The target is a DUF6972 domain-containing protein from Cyanophyceae: MSLENLARNDQRYIDRHLRGTQQMQRELSRTGSADVFVDEAMLRWVEQKLLQNVIFTGRVRGADQYGYLFNDVIGYRIDLKGSEIPLCYGELKIKDGRYHAIPRTKASY

The starting binder is a 114-residue nanobody: DVQLQESGGGLVQAGGSLRLSCAASGSIDSLFSMGWWRQAPGKEREFVARIFNDGDAYLADSVKGRFTISIDSAENTLALQMNRLKPEDTAVYYCFASRGKQYWGQGTQVTVSS

Structure prediction before any mutation:
Amino acid sequence: MSLENLARNDQRYIDRHLRGTQQMQRELSRTGSADVFVDEAMLRWVEQKLLQNVIFTGRVRGADQYGYLFNDVIGYRIDLKGSEIPLCYGELKIKDGRYHAIPRTKASY
Amino acid sequence: DVQLQESGGGLVQAGGSLRLSCAASGSIDSLFSMGWWRQAPGKEREFVARIFNDGDAYLADSVKGRFTISIDSAENTLALQMNRLKPEDTAVYYCFASRGKQYWGQGTQVTVSS
């Protein structure tokens, strides 16, 4: 997949997936959970791997989505009680020439 | 399970260099990633660097350009080369590794005197 001319999304979309940010806290409050990478290095590494080695999984709300199941924990889902569930699925969301990476559970059917 | 042992810590003058090593049980090529976190007295642990099994490495902004993370194949160890050290780099440095779980070493003290 060639993704020339893509740019990283606005920082607020990236920060939502980093522990301790205002964006993460707002997502937790709004939806009851937040999906975060284990650290900033994992976010950047997964982002690059998805840009280079993605499998198209579909389009949702006008955004192309590409995903990959990693063979290790890349992130956690945090709930309002502070419980954390490990995440191994990485997704690159692309809309209007902009991308960002999201850690997720396995795709639901 | 992976056992990790850090070495190479010590006292160094500001501007100096130090090389930390982390020995792992078994082959480090089987790990997903390895890295370093540090903790200064009274502070929370701080991410320093992570290297992935494809050789890609990422460093915290506070150490970028001064520290290098690498695999030492001859020693089967992870290394952290620390150059142009500052008093603010003083901390216990912890090696970590990931393979399904995260594994941590016991830590090695680095002290940078002004």

The site centers on a helical stretch of the target carrying Ala41, Met42, Arg44, Trp45 and Lys49. Beside it lie loop residues Val38, Asp39, Phe70, Asp72 and Val73, and a strand bearing Tyr76. The nanobody began with CDR2 against the helix and with CDR1 and CDR3 reaching the target's Asp72.

All structures and binding outcomes here are computer predictions, with nothing measured. Numbering is sequential along each chain, with no antibody scheme. Every edit was to the binder, and each round was compared with the best design so far, the baseline.

Given F52W and D56G in CDR2 and S98P in CDR3, the first variant was expected to fall far short of the baseline. The binder's Phe52 had rested on the target's Ala41, Met42 and Trp45, its Asp56 had formed a salt bridge with Lys49, and its Ser98 had hydrogen-bonded to Asp72. With all three altered, no reliable pose emerged.

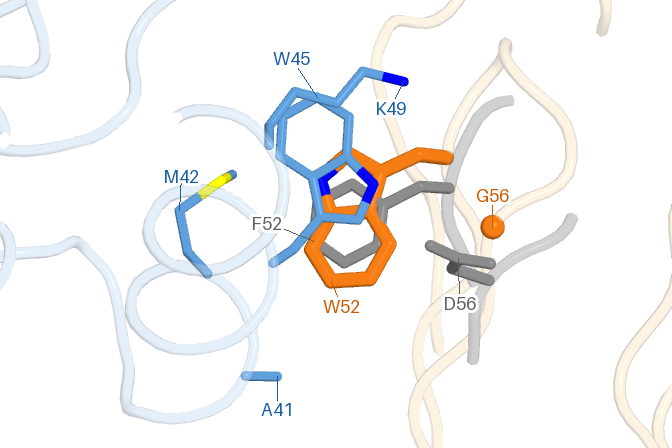
F52W and D56G near the target's Ala41, Met42, Trp45 and Lys49, with old side chains in gray, new ones in orange and target residues in blue. In every panel, a dashed line is a polar contact in that particular model; the text goes by what most predictions agree on, which may be fewer bonds.

With F52G, Y58F and S98G in round two, predicted affinity fell sharply, and the complex could not be modelled with confidence. CDR2's Tyr58 had lain against the target's Ala41, Arg44 and Trp45. Phenylalanine keeps that ring, whereas glycine at 52 removes one entirely, a plausible but untested cause.

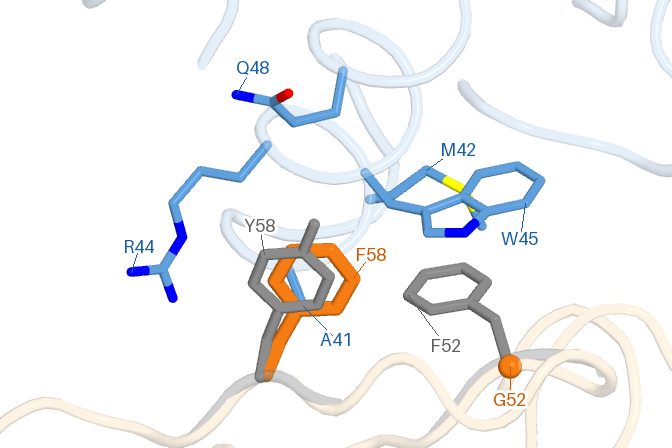
Y58F and F52G, overlaid on the baseline pose, near the target's Ala41, Met42, Arg44 and Trp45.

With R50Y, D54T and S98G in round three, the modelled association deteriorated badly, leaving no dependable pose. In CDR2, Arg50 had paired with the target's Asp39, while Asp54 had paired with Lys49 and hydrogen-bonded to Trp45. Neutral replacements could preserve neither salt bridge.

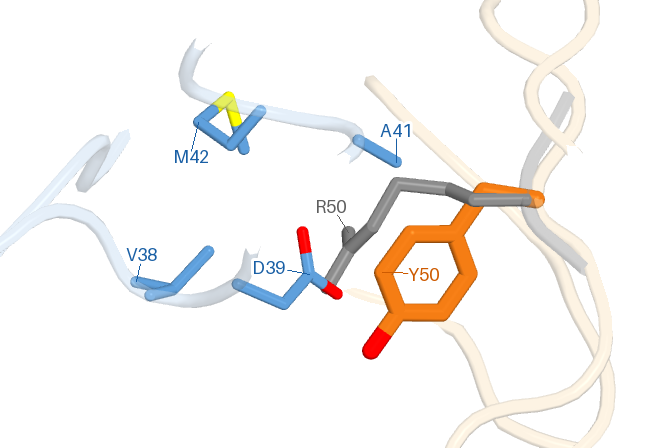
R50Y, overlaid on the baseline pose, near the target's Val38, Asp39, Ala41 and Met42.

Round four evaluated R50H, D54T and Y58I, and the predicted effect on binding was strongly unfavorable. The binder's placement was again uncertain. The same charge pairs were disturbed, since histidine is shorter than arginine and mostly neutral, and the ring at 58 was gone too. The starting design remained the baseline.

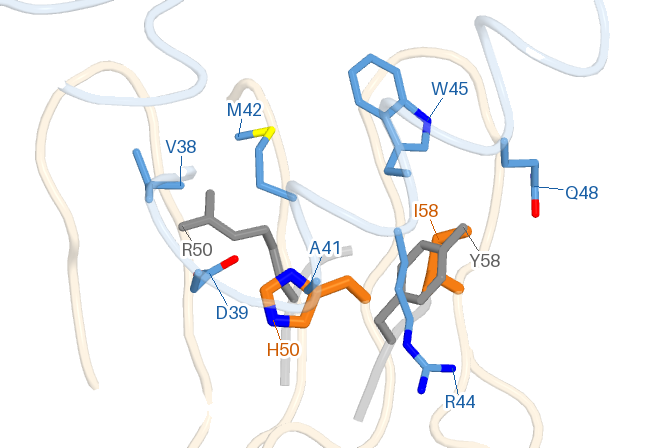
Y58I and R50H near the target's Asp39, Ala41, Arg44 and Trp45.

In round five, the binder bearing F32L, S98I and Q102E was predicted to engage the target more tightly than the baseline. In CDR1, Leu32 kept the phenylalanine's contacts with the target's Met42, Trp45 and Asp72. In CDR3, Ile98 traded the hydrogen bond to Asp72 for nonpolar packing on Val38, and Glu102 hydrogen-bonded to Tyr76, where glutamine had made no lasting contact. These gains may have outweighed the loss of the binder's Asp56 salt bridge to Lys49. All three edits were carried forward.

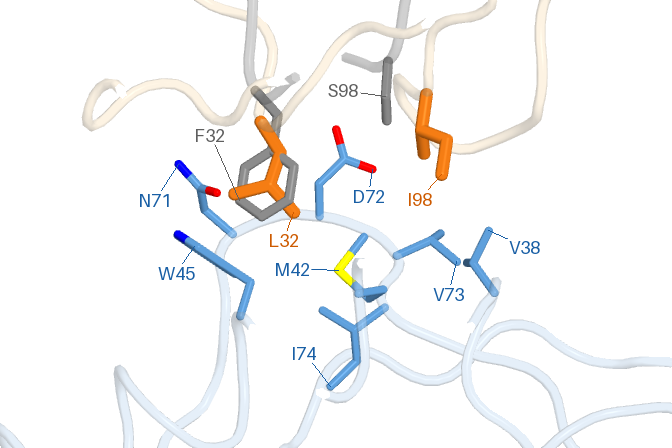
F32L and S98I near the target's Val38, Met42, Trp45 and Asp72.

Given I98S, K101R and E102M in CDR3, round six's variant was expected to trail the baseline by a wide margin, and it had no trustworthy pose. The binder's Lys101 had held no steady contact, but the other edits removed the side chains that reached the target's Val38 and Tyr76.

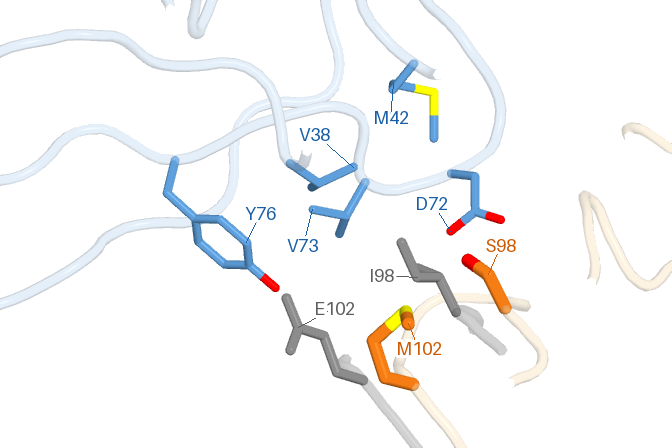
I98S and E102M near the target's Val38, Val73 and Tyr76.

With F52Y and D56N in round seven, computed affinity dropped steeply. Tyr52 hydrogen-bonded to the backbone of the target's Ala41 and Met42 but no longer packed on Ala41, and Asn56 only grazed Trp45, which the aspartate had leaned on. Burying a hydroxyl may have cost more than its hydrogen bonds repaid, though the edits were not separated.

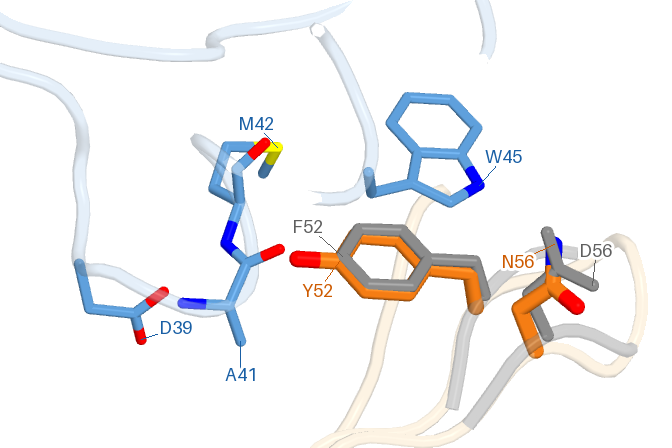
F52Y and D56N near the target's Ala41, Met42 and Trp45.

With I98S alone in round eight, the predicted association weakened greatly. The serine gave up the packing on the target's Val38 and only brushed Asp72, without regaining its original hydrogen bond. This isolated the isoleucine's value in this baseline, probably as nonpolar bulk against the valine.

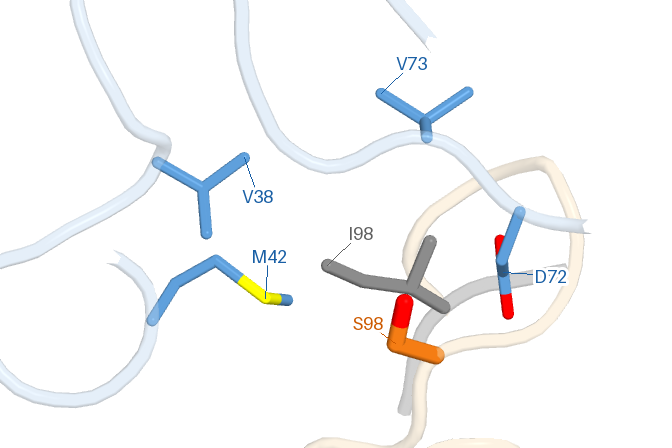
I98S near the target's Val38, Met42, Asp72 and Val73.

Round nine evaluated I28V and D56N, and the computed verdict on binding was favorable. Neither residue at CDR1 position 28 held a contact, and Asn56 again just skimmed the target's Trp45. Elsewhere, the binder's Arg99 gained a salt bridge to Asp72 and its Arg50 packed against Asp39, while its Leu32 left Met42. The edited residues' own contacts do not explain the gain, but asparagine's presence here points to the tyrosine as round seven's likelier problem. Both edits joined the baseline.

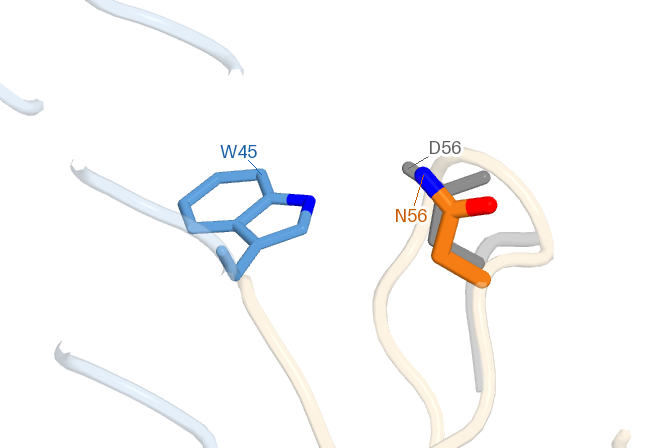
D56N beside the target's Trp45.

The binder bearing D29S in round ten was predicted to engage the target about as tightly as the baseline. Neither side chain at this CDR1 position had a stable target contact, so the charge probably mattered little. The edit was not kept.

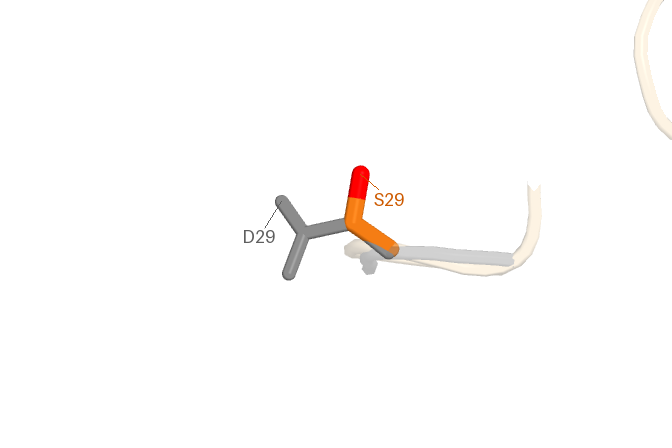
D29S, with no target residue close enough to draw.

Given R50E and I98R, round eleven's variant was expected to bind far less well than the baseline, and no convincing pose was found. Glutamate would put a like charge opposite the target's Asp39, and arginine would bring a charge to the nonpolar contact with Val38. Either could have been responsible.

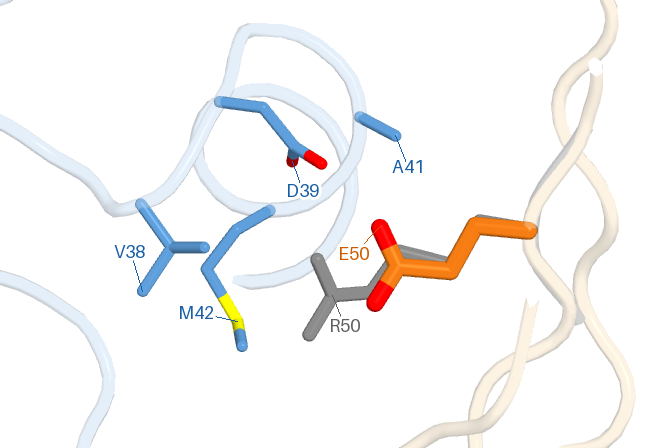
R50E, overlaid on the baseline pose, near the target's Val38, Asp39, Ala41 and Met42.

With S30P and F52E in round twelve, modelled affinity plunged and the pose became uncertain. CDR1's Ser30 had hardly reached the target's Asn71, although proline could reshape that loop. Glutamate at 52 swapped a ring for a charge at the largely nonpolar patch of Ala41, Met42 and Trp45, likely a poor match.

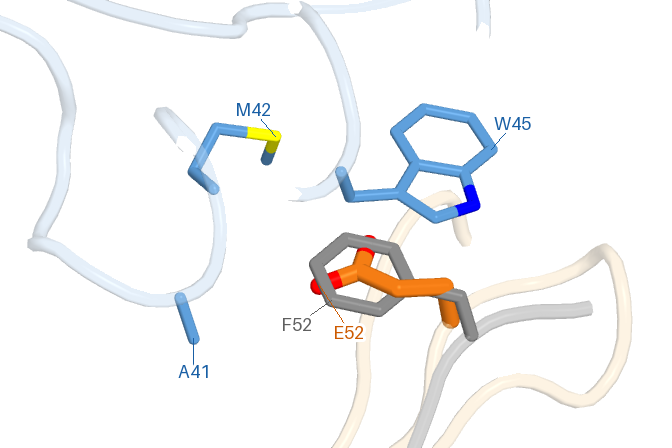
F52E, overlaid on the baseline pose, near the target's Ala41, Met42 and Trp45.

With G100S in round thirteen, the predicted association improved. The CDR3 glycine's backbone hydrogen bond to the target's Asp72 disappeared, and serine made only glancing contact with Val73. However, the binder's Leu32 gained a backbone hydrogen bond to Asp72, and its Arg99 bonded backbone to backbone with Val73, while Arg50 lost its packing on Asp39 but kept the salt bridge. Serine is less flexible than glycine and may have settled the loop into a better register. This became the baseline.

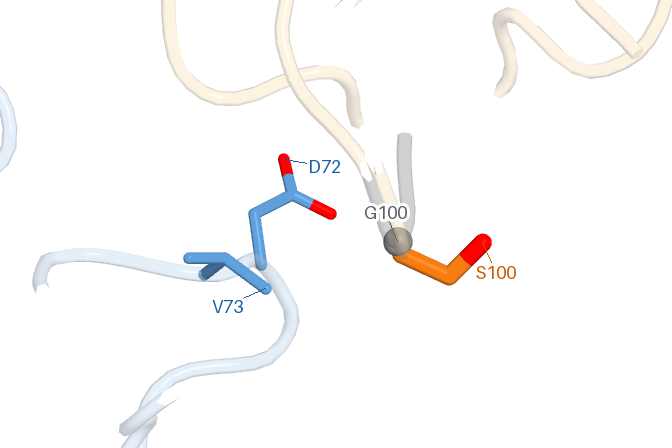
G100S near the target's Asp72 and Val73.

Round fourteen evaluated F52M and D54V, and the binding prediction was heavily unfavorable, with no credible pose. Methionine is nonpolar but lacks the flat ring that lay on the target's helix. Valine could supply neither the aspartate's hydrogen bond to Trp45 nor its salt bridge to Lys49.

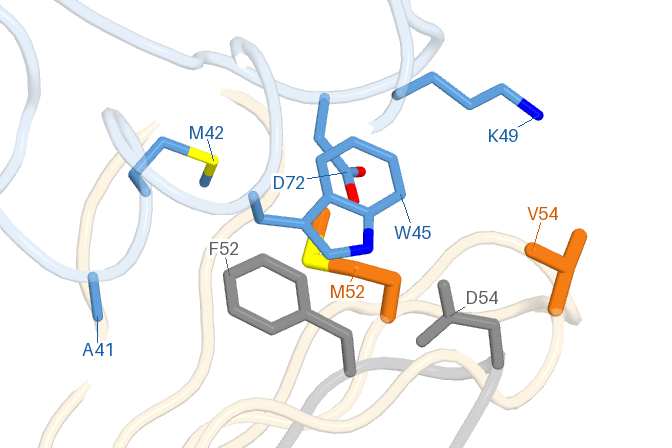
F52M and D54V near the target's Ala41, Met42, Trp45 and Lys49.

In round fifteen, the binder bearing N56P, R99Q and S100A was predicted to engage the target much less tightly than the baseline. Pro56 pressed on the target's Trp45 where asparagine had grazed it, and Ala100, like serine, just reached Val73. Gln99 kept the backbone bond to Val73 but lost both packing and salt bridge with Asp72, a likely contributor. The binder's Asp54 also stopped packing on Lys49.

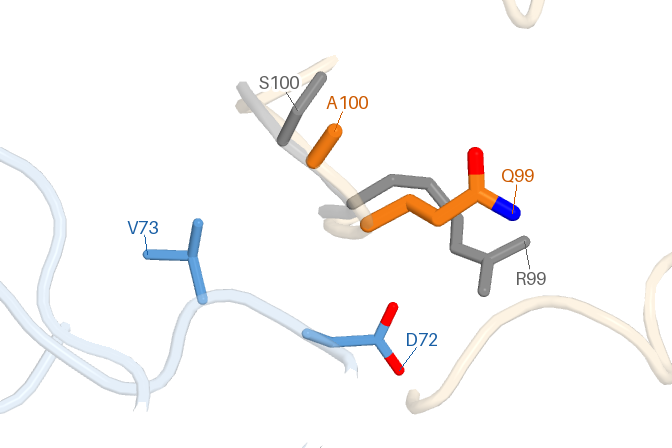
R99Q and S100A near the target's Asp72 and Val73.

Given L32R, round sixteen's variant was expected to fall short of the baseline. Arginine made a salt bridge to the target's Asp72 and still touched Trp45, but lost the leucine's packing on Phe70 and its backbone bond to Asp72. The binder's Phe47 picked up Glu40, while its Asp54 lost packing on Trp45 and Lys49. The new charge pair apparently did not repay the disturbed fit.

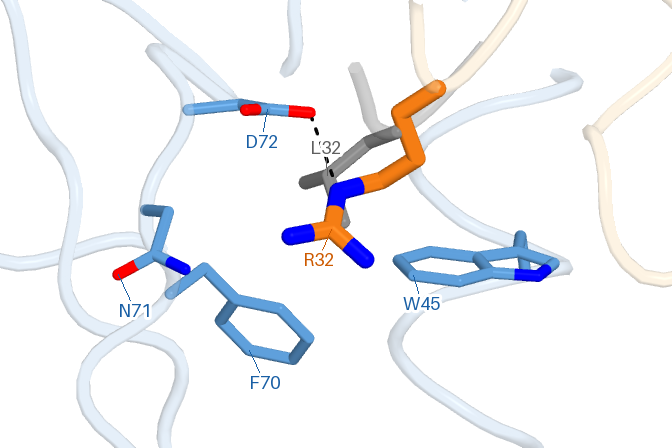
L32R near the target's Trp45, Phe70, Asn71 and Asp72.

With R50F and I98V in round seventeen, computed affinity fell a long way, and no pose was reliable. Phenylalanine could not form a salt bridge with the target's Asp39, and valine shortened a side chain that by now touched both Val38 and Val73. Their separate costs are unknown.

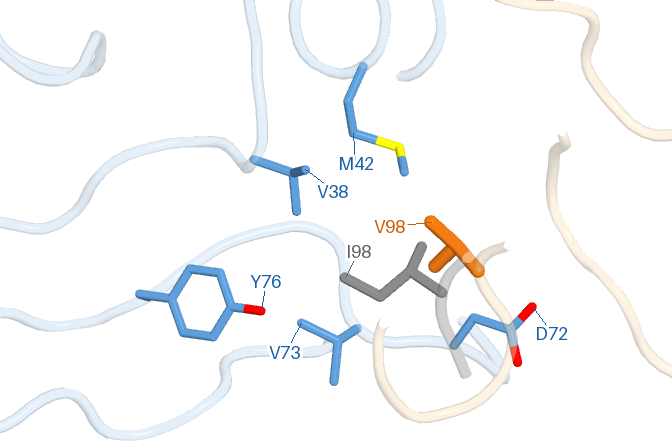
I98V, overlaid on the baseline pose, near the target's Val38, Val73 and Tyr76.

The best design overall came from round thirteen and carried I28V, F32L, D56N, S98I, G100S and Q102E. It had a confidently modelled interface and was predicted to bind far better than the start.

Its sequence: DVQLQESGGGLVQAGGSLRLSCAASGSVDSLLSMGWWRQAPGKEREFVARIFNDGNAYLADSVKGRFTISIDSAENTLALQMNRLKPEDTAVYYCFAIRSKEYWGQGTQVTVSS

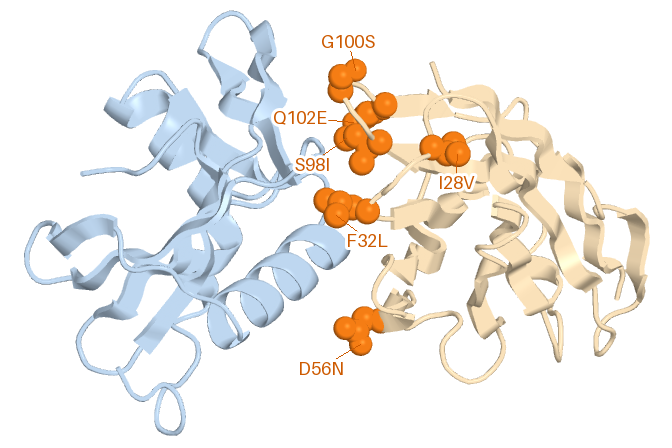
The final complex, with the target in pale blue, the binder in pale orange and side chains that differ from the start as orange spheres.

Against the target's helix, the predictions favor the binder's Phe52 and Tyr58 as rings on Ala41 and Trp45, flanked by a positive Arg50 for Asp39 and a negative Asp54 for Lys49. Every variant that changed one of these fared far worse, though always alongside other edits. The binder's framework residues Trp37 and Phe47 add packing on Asp39 and Ala41.

Along the target's loops, the predictions favor nonpolar bulk at binder position 98, where isoleucine covers Val38 and Val73, with Phe96 also on Val38. They favor leucine over arginine at 32 and serine over glycine at 100. The preferred design also offers Arg99 to the target's Asp72 and a hydrogen-bond acceptor, Glu102, to Tyr76, while binder positions 28, 29 and 56 look more forgiving. The models argue against breaking the salt bridges at 50, 54 and 99, putting polar or charged groups at 52 or 98, and giving up a snug fit for an extra charge pair.